Side-chain recognition between a nanobody and an MpsC domain protein

The target was a Na+-translocating membrane potential-generating system MpsC domain-containing protein from Cyanobacteriota: MNSSALPTRGQLERTLSQRVQAFYRTQLGHQPSRVQCYIADGKITIVLEDSITKPEQLLMENGQEQLAEKVRSDLDKALHPQLSTMIQEIVGIKVVDIFSDATFDTGRSGTIVVLEEAPQLRESQPKRSREENAGVSDE

The starting binder was a 113-residue nanobody: QVQLVESGGGLVQPGRSLRLSCAASGYIFDALWLAWYRQAPGKQRELVASIDGDGNGYYADSVKGRFTISRDNGKNTVYLQMNSLKPEDTAVYYCNVINSNYWGQGTQVTVSS

The two are predicted to dock like this:
Amino acid sequence: MNSSALPTRGQLERTLSQRVQAFYRTQLGHQPSRVQCYIADGKITIVLEDSITKPEQLLMENGQEQLAEKVRSDLDKALHPQLSTMIQEIVGIKVVDIFSDATFDTGRSGTIVVLEEAPQLRESQPKRSREENAGVSDE
Amino acid sequence: QVQLVESGGGLVQPGRSLRLSCAASGYIFDALWLAWYRQAPGKQRELVASIDGDGNGYYADSVKGRFTISRDNGKNTVYLQMNSLKPEDTAVYYCNVINSNYWGQGTQVTVSS
Repeated sequence: MNSSALPTRGQLERTLSQRVQAFYRTQLGHQPSRVQCYIADGKITIVLEDSITKPEQLLMENGQEQLAEKVRSDLDKALHPQLSTMIQEIVGIKVVDIFSDATFDTGRSGTIVVLEEAPQLRESQPKRSREENAGVSDE
Repeated sequence: QVQLVESGGGLVQPGRSLRLSCAASGYIFDALWLAWYRQAPGKQRELVASIDGDGNGYYADSVKGRFTISRDNGKNTVYLQMNSLKPEDTAVYYCNVINSNYWGQGTQVTVSS
């Protein structure tokens, strides 16, 4: 059922992006410069820009690339339970899996969150063409 | 999990007003998309109104212009102001996180002459 009182995909994505940015600032003392969250069916893709912490960068600068990668992997594993809980509370749907990876060359991090089911969202417009859908706010 | 308790229901005459309250306890109240749902006897539960973390309200067509949702983050509370009540607004009203399927007891609203 498509209700005017449901959030649009874009509205829920914006809420997620704001809270994820705050989450990383609080947990790692380093705020990504940009957080983008995308909901597609029962999955959420989270992309962080400028996500590499100063200790990780120092390890990379001193030729300890494998250790920097291990630190990133271990940080992600340590943060996943709390991130999953926050996401479940925001979207109202159970997180059944979560995994992350990062690239040090560009300072990006990616996380995929798998939900038990797709969240109910307001369809942005009744028109079904991609061009028409792209022209309507997905807020 | 977030716990939500509804209150403020009652028996009122058509055309009158009621204000429902929903007290929430939860770590991230100000981030939550919160919603009011209602269920009349023998009917499916329907979404009535929702409010995002910035305080913007969204409404089902059947209540637009008559109902106003609001939140007070300092009190962890969401409100539903229901004006110009009609007999068809008679239902148990529930507060919930959007998309959640966990339901409390709700609060009964009865609009009857």

The site comprised the target's N-terminal loop (Ser3 to Pro7), helical residues from Gln11 to Arg19, a helix end and loop (Glu89 to Ile93), and a loop from Glu117 to Arg122. Numbering runs sequentially along each chain, not by an antibody scheme, and residues below are the binder's unless assigned to the target. All structures and effects on binding came from computational prediction, not from experiment. Each design was compared with the baseline, the best sequence so far; the first baseline, the starting nanobody, could not be placed reliably on the target.

Predicted binding by the F29A/A31D variant surpassed that of the baseline. In CDR1, Asp31 lay against target Arg19 and formed a salt bridge that alanine could not offer, while Ala29 grazed the same arginine. The charge pair plausibly anchored the loop, although neither substitution was tested alone. Both were carried forward.

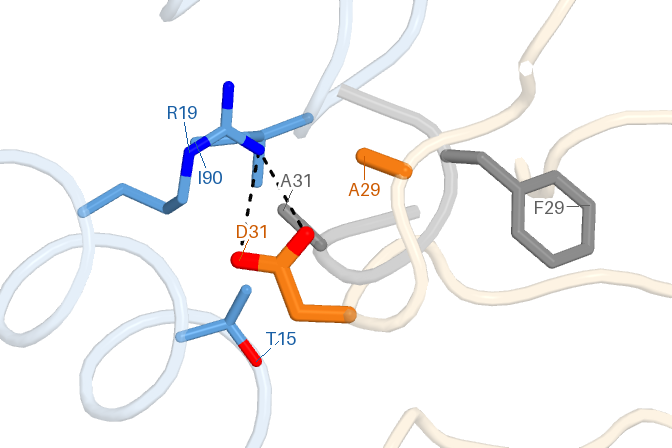
A31D and F29A near target Thr15, Arg19 and Ile90, with old side chains gray, new ones orange and target residues blue. These views use one predicted model apiece and draw its polar contacts as dashes; the text goes by what most predictions agree on, which may be fewer bonds.

The G57L/Y58F substitutions severely compromised predicted affinity, leaving no dependable binding mode. In CDR2, Tyr58 had rested on target Ala5 and hydrogen-bonded to target Gln11, whereas Gly57 had made no lasting contact. Either the missing hydroxyl or the loss of glycine's backbone freedom could have been responsible.

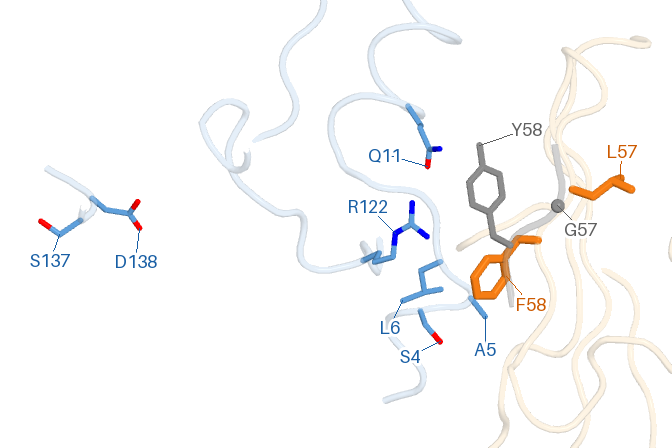
Y58F and G57L near target Ser4, Ala5, Leu6 and Gln11.

For L32H/G57Q/Y59D, the computed effect on binding was strongly unfavorable. Leu32 had packed against target Glu89 and Ile90, and Tyr59 had brushed target Ser4 and Ala5. The variant, which again lacked Gly57, could not be positioned reliably, so the cause remained open.

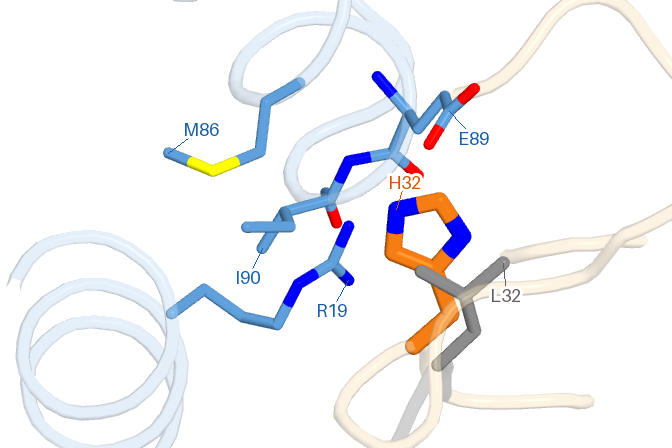
L32H overlaid on the baseline pose, near target Arg19, Glu89 and Ile90.

With D31A/Y58T/Y59S/I98S, the binder was predicted to hold the target far less tightly, and its placement became uncertain. Alanine could not keep the salt bridge to target Arg19, and serine offered little to replace the nonpolar contact of Ile98 with target Pro7. Both tyrosines beside the target's N-terminal loop were also gone.

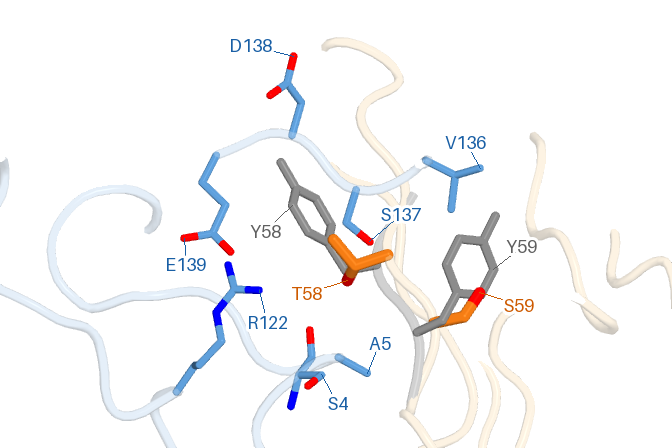
Y58T and Y59S overlaid on the baseline pose, near target Ser4, Ala5 and Arg122.

G57L/Y58W/S100P greatly destabilized the modelled complex, and no clear orientation emerged. Tryptophan may have fitted poorly where Tyr58 met target Gln11, and proline may have constrained CDR3 where Ser100 had skimmed target Gly92. Leu57 was again a possible contributor.

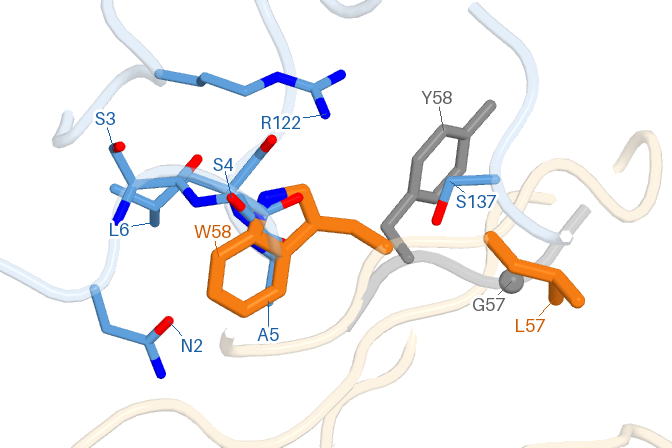
Y58W and G57L overlaid on the baseline pose, near target Ser4, Ala5 and Leu6.

Predicted binding by the D31G/W33Y/S50N variant trailed far behind the baseline, with no trustworthy geometry. Besides removing the carboxylate facing target Arg19, it shrank the ring that had covered target Pro7 and Gln11 and replaced the serine hydrogen-bonded to the backbone of target Ala5. Any of these might have mattered.

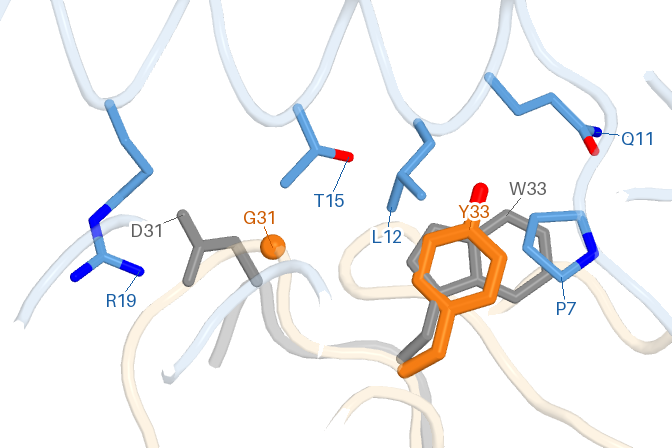
W33Y and D31G overlaid on the baseline pose, near target Pro7, Gln11 and Arg19.

The L32R/G57D/I98L substitutions sharply reduced expected affinity and left the interface undefined. Arginine replaced a leucine that had lain on target Glu89 and Ile90, perhaps crowding that surface. Its effect could not be separated from losing Gly57 or reshaping the contact with target Pro7.

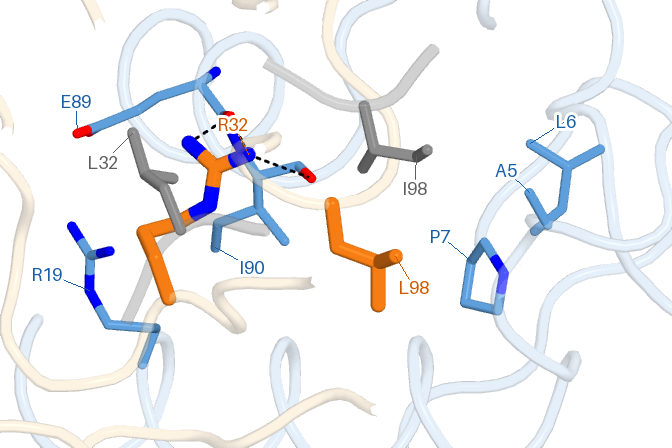
L32R and I98L near target Pro7, Arg19, Glu89 and Ile90.

For Y27F/A29S/L32A/Y59N, the computed effect on binding was strongly favorable. Phe27 and Ser29 both settled against target Glu89, which their predecessors had not engaged, while Ala32 retained only a light touch there. Asn59 made a backbone hydrogen bond to target Ser4, although Asp61 lost its bond to that residue. Asp31, Leu47 and Ser50 gained packing against target Thr15, Ser3 and Ala5, respectively. Less bulk at position 32 may have let CDR1 reseat itself. This design became the baseline.

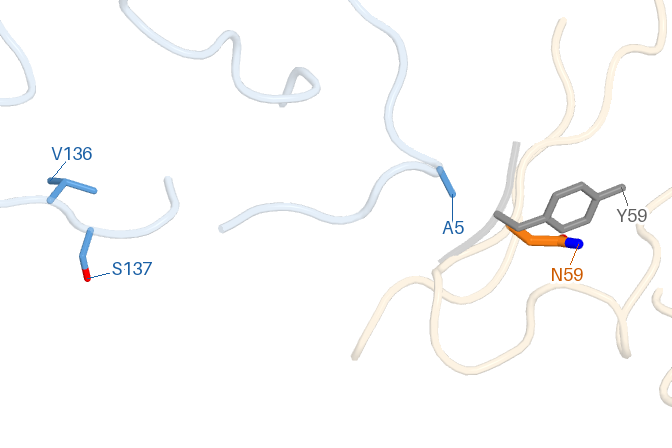
Y59N near target Ala5, Val136 and Ser137.

With F27Y/N59Y, the binder was predicted to bind less tightly. The restored tyrosines kept the contact with target Glu89 and the backbone bond to target Ser4. Ser29 gained a hydrogen bond to target Arg19, and Ser50 lost its packing against target Ala5, an exchange that did not clearly explain the decline.

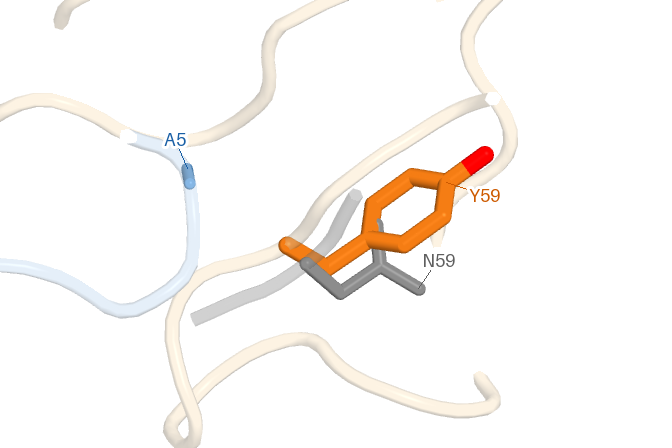
N59Y beside target Ala5.

F27Y/D30S/N59Y destabilized the modelled complex. The contacts shifted as in the preceding design, and position 30 had no persistent partner as either aspartate or serine, suggesting that its charge mattered little.

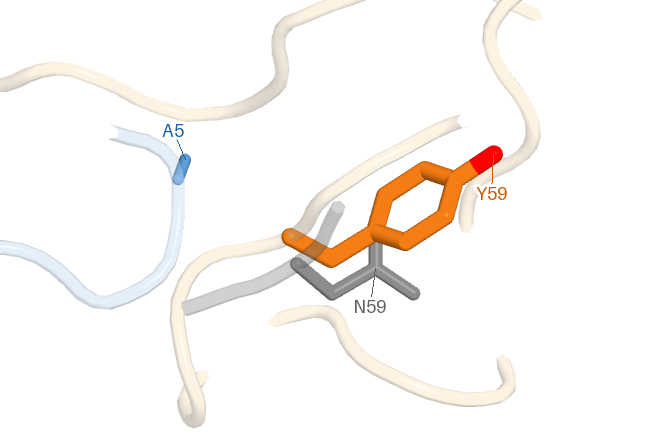
N59Y with target Ala5.

Predicted binding by the F27Y/N56E/N59Y variant resembled that of the baseline, which was retained. The tyrosines again preserved the contacts with target Glu89 and Ser4. Glu56 apparently offset their cost, but like Asn56 it had no steady partner on the target to explain this.

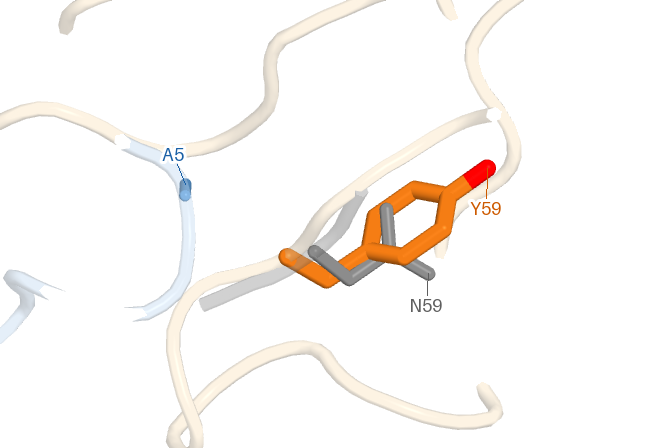
N59Y next to target Ala5.

The D52G/N56K/I98L substitutions boosted predicted affinity and were carried forward. Leu98 took over the packing against target Pro7, while positions 52 and 56 still made no lasting contact. Asp61 regained its hydrogen bond to target Ser4, but Ser50 and Asn99 lost packing against target Ala5 and Gln120, respectively. A better fit to the proline ring or a more relaxed CDR2 was possible; the contacts did not decide between them.

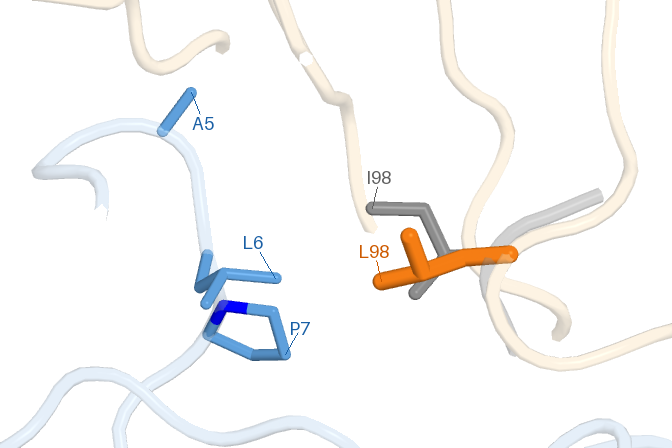
I98L near target Ala5, Leu6 and Pro7.

For F27Y/G52D/L98I/N101K, the computed effect on binding was unfavorable. Lys101 formed a new salt bridge with target Glu117, but Tyr27 only grazed target Glu89, where phenylalanine had packed. Ile98 still met target Pro7, and Asp52 remained unengaged. The added charge pair seemingly could not compensate for the reversions.

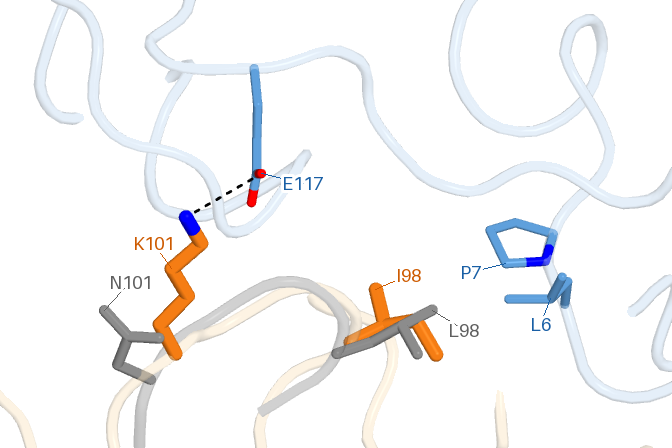
L98I and N101K near target Leu6, Pro7 and Glu117.

With D31R/S50T/N99L, the binder was predicted to bind far less tightly and had no reliable placement. Asn99 had hydrogen-bonded to the backbone of target Val91 and Gln120 while nestling against target Gly92, Ile93 and Pro119; a leucine side chain cannot form such bonds. Arg31 would probably have repelled target Arg19, and Thr50 added bulk beside target Ala5.

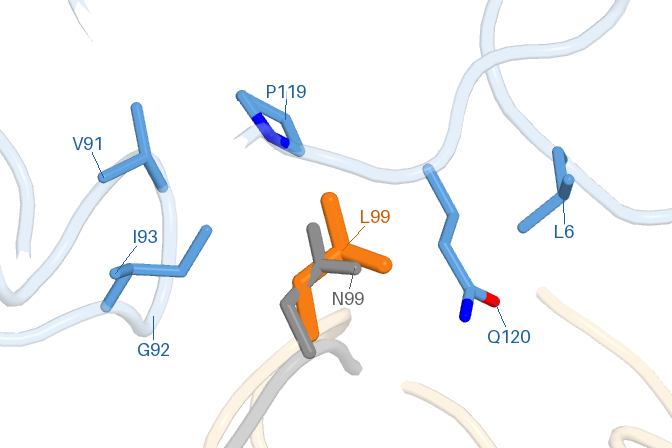
N99L near target Val91, Gly92, Ile93, Pro119 and Gln120.

S29I/Y58D/N59D destabilized the modelled complex. Asp58 kept tyrosine's contacts with target Ala5 and Gln11 and added a salt bridge to target Arg122, while Asp59 made a backbone bond to target Ser4. However, Ile29 lost serine's contact with target Glu89, and Asp31 now lay close to that like-charged glutamate. These costs may have outweighed the gains.

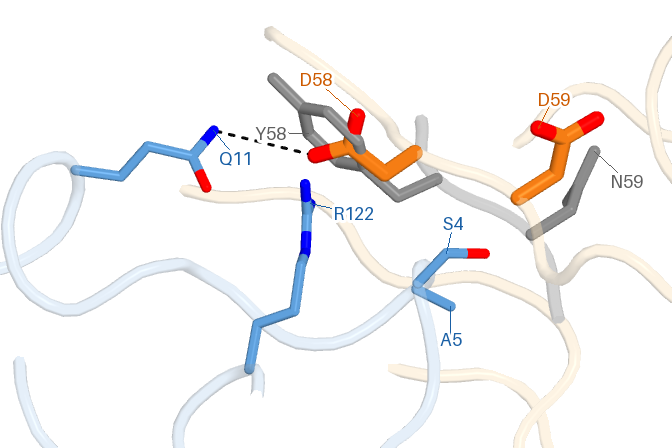
Y58D and N59D near target Ser4, Ala5, Gln11 and Arg122.

Predicted binding by the D31E/W33F/Y58R/L98H variant fell far below the baseline, without a credible arrangement. Glu31 kept the charge facing target Arg19 but lengthened its reach, and Phe33 offered less surface than tryptophan to target Pro7, Gln11 and Leu12. Arg58 may have repelled target Arg122, and His98 brought polarity to a nonpolar contact.

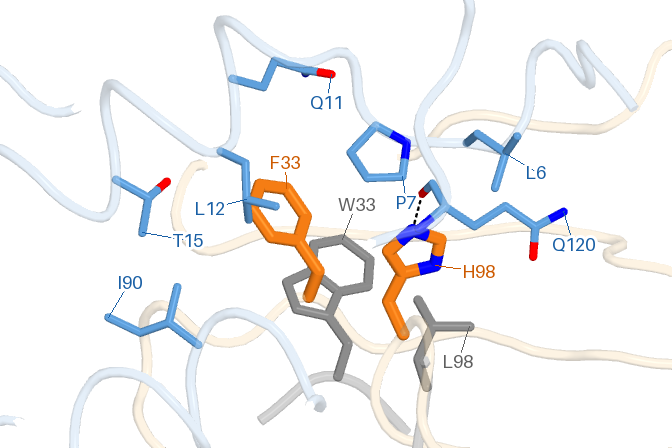
W33F and L98H near target Pro7, Gln11 and Leu12.

The D31S/N59K/L98K substitutions severely compromised expected affinity, and no definite interface remained. Serine could not pair its charge with target Arg19 as aspartate had, being neutral, and lysine was probably a poor replacement for leucine against target Pro7. Asn59 had only brushed target Ser4 and Ala5.

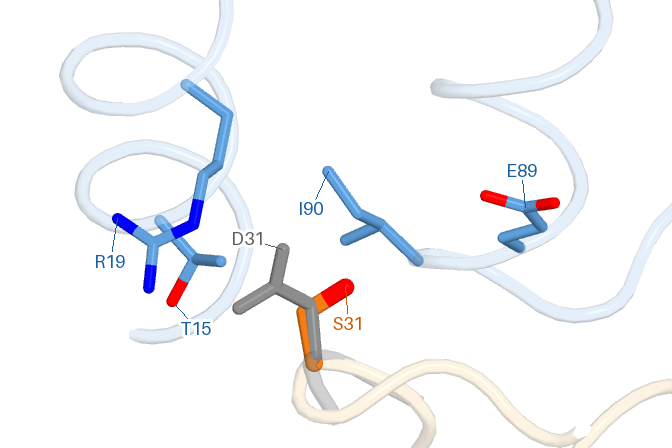
D31S overlaid on the baseline pose, near target Thr15, Arg19, Glu89 and Ile90.

For W33Y/N99D, the computed effect on binding was strongly unfavorable, and the orientation was unresolved. Tyrosine offered a smaller ring to target Pro7, Gln11 and Leu12. Aspartate kept the shape of Asn99 but lacked its amide donor, which plausibly served the target backbone at Val91 and Gln120.

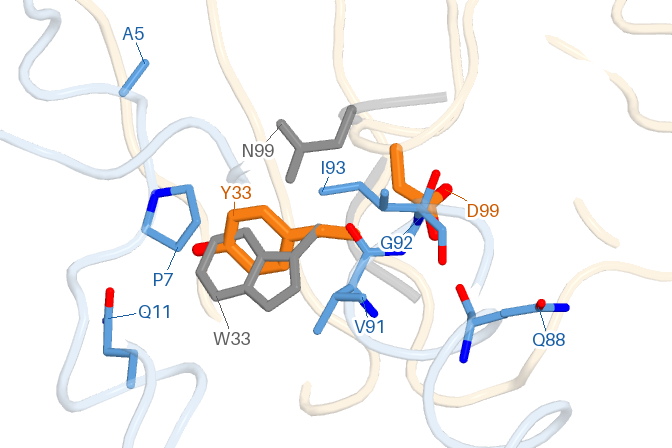
N99D and W33Y overlaid on the baseline pose, near target Pro7, Gln11, Val91 and Gly92.

The best design overall carried Y27F/F29S/A31D/L32A/D52G/N56K/Y59N/I98L. Its predicted binding was far better than that of the starting nanobody, and its interface was modelled with moderate confidence. Its sequence was: QVQLVESGGGLVQPGRSLRLSCAASGFISDDAWLAWYRQAPGKQRELVASIGGDGKGYNADSVKGRFTISRDNGKNTVYLQMNSLKPEDTAVYYCNVLNSNYWGQGTQVTVSS

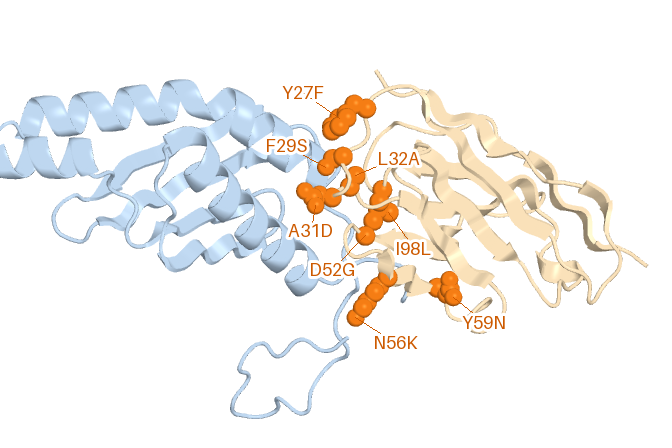
The whole final complex, with the target pale blue, the binder pale orange and side chains differing from the start as orange spheres.

The predictions favored a binder with aspartate at 31 to pair with target Arg19, a broad tryptophan ring at 33 over target Pro7, Gln11 and Leu12, an aliphatic residue at 98 against that proline, and an asparagine amide at 99 for the backbone of target Val91 and Gln120. Phe27 and a small Ser29 suited target Glu89, with alanine at 32. Leu47, Ser50, Tyr58 and Asp61 held the target's N-terminal loop through packing and hydrogen bonds, with Tyr58 also bonding to target Gln11.

The predictions disfavored every design that replaced Asp31, Trp33, Ser50, Gly57, Tyr58 or Asn99, placed histidine or arginine at 32, or made position 98 polar. Because substitutions always came in groups, these remained inferences about individual positions. Designs with extra salt bridges to target Glu117 or Arg122 still lost ground, so the predictions favored preserving the central fit over adding charge pairs around it.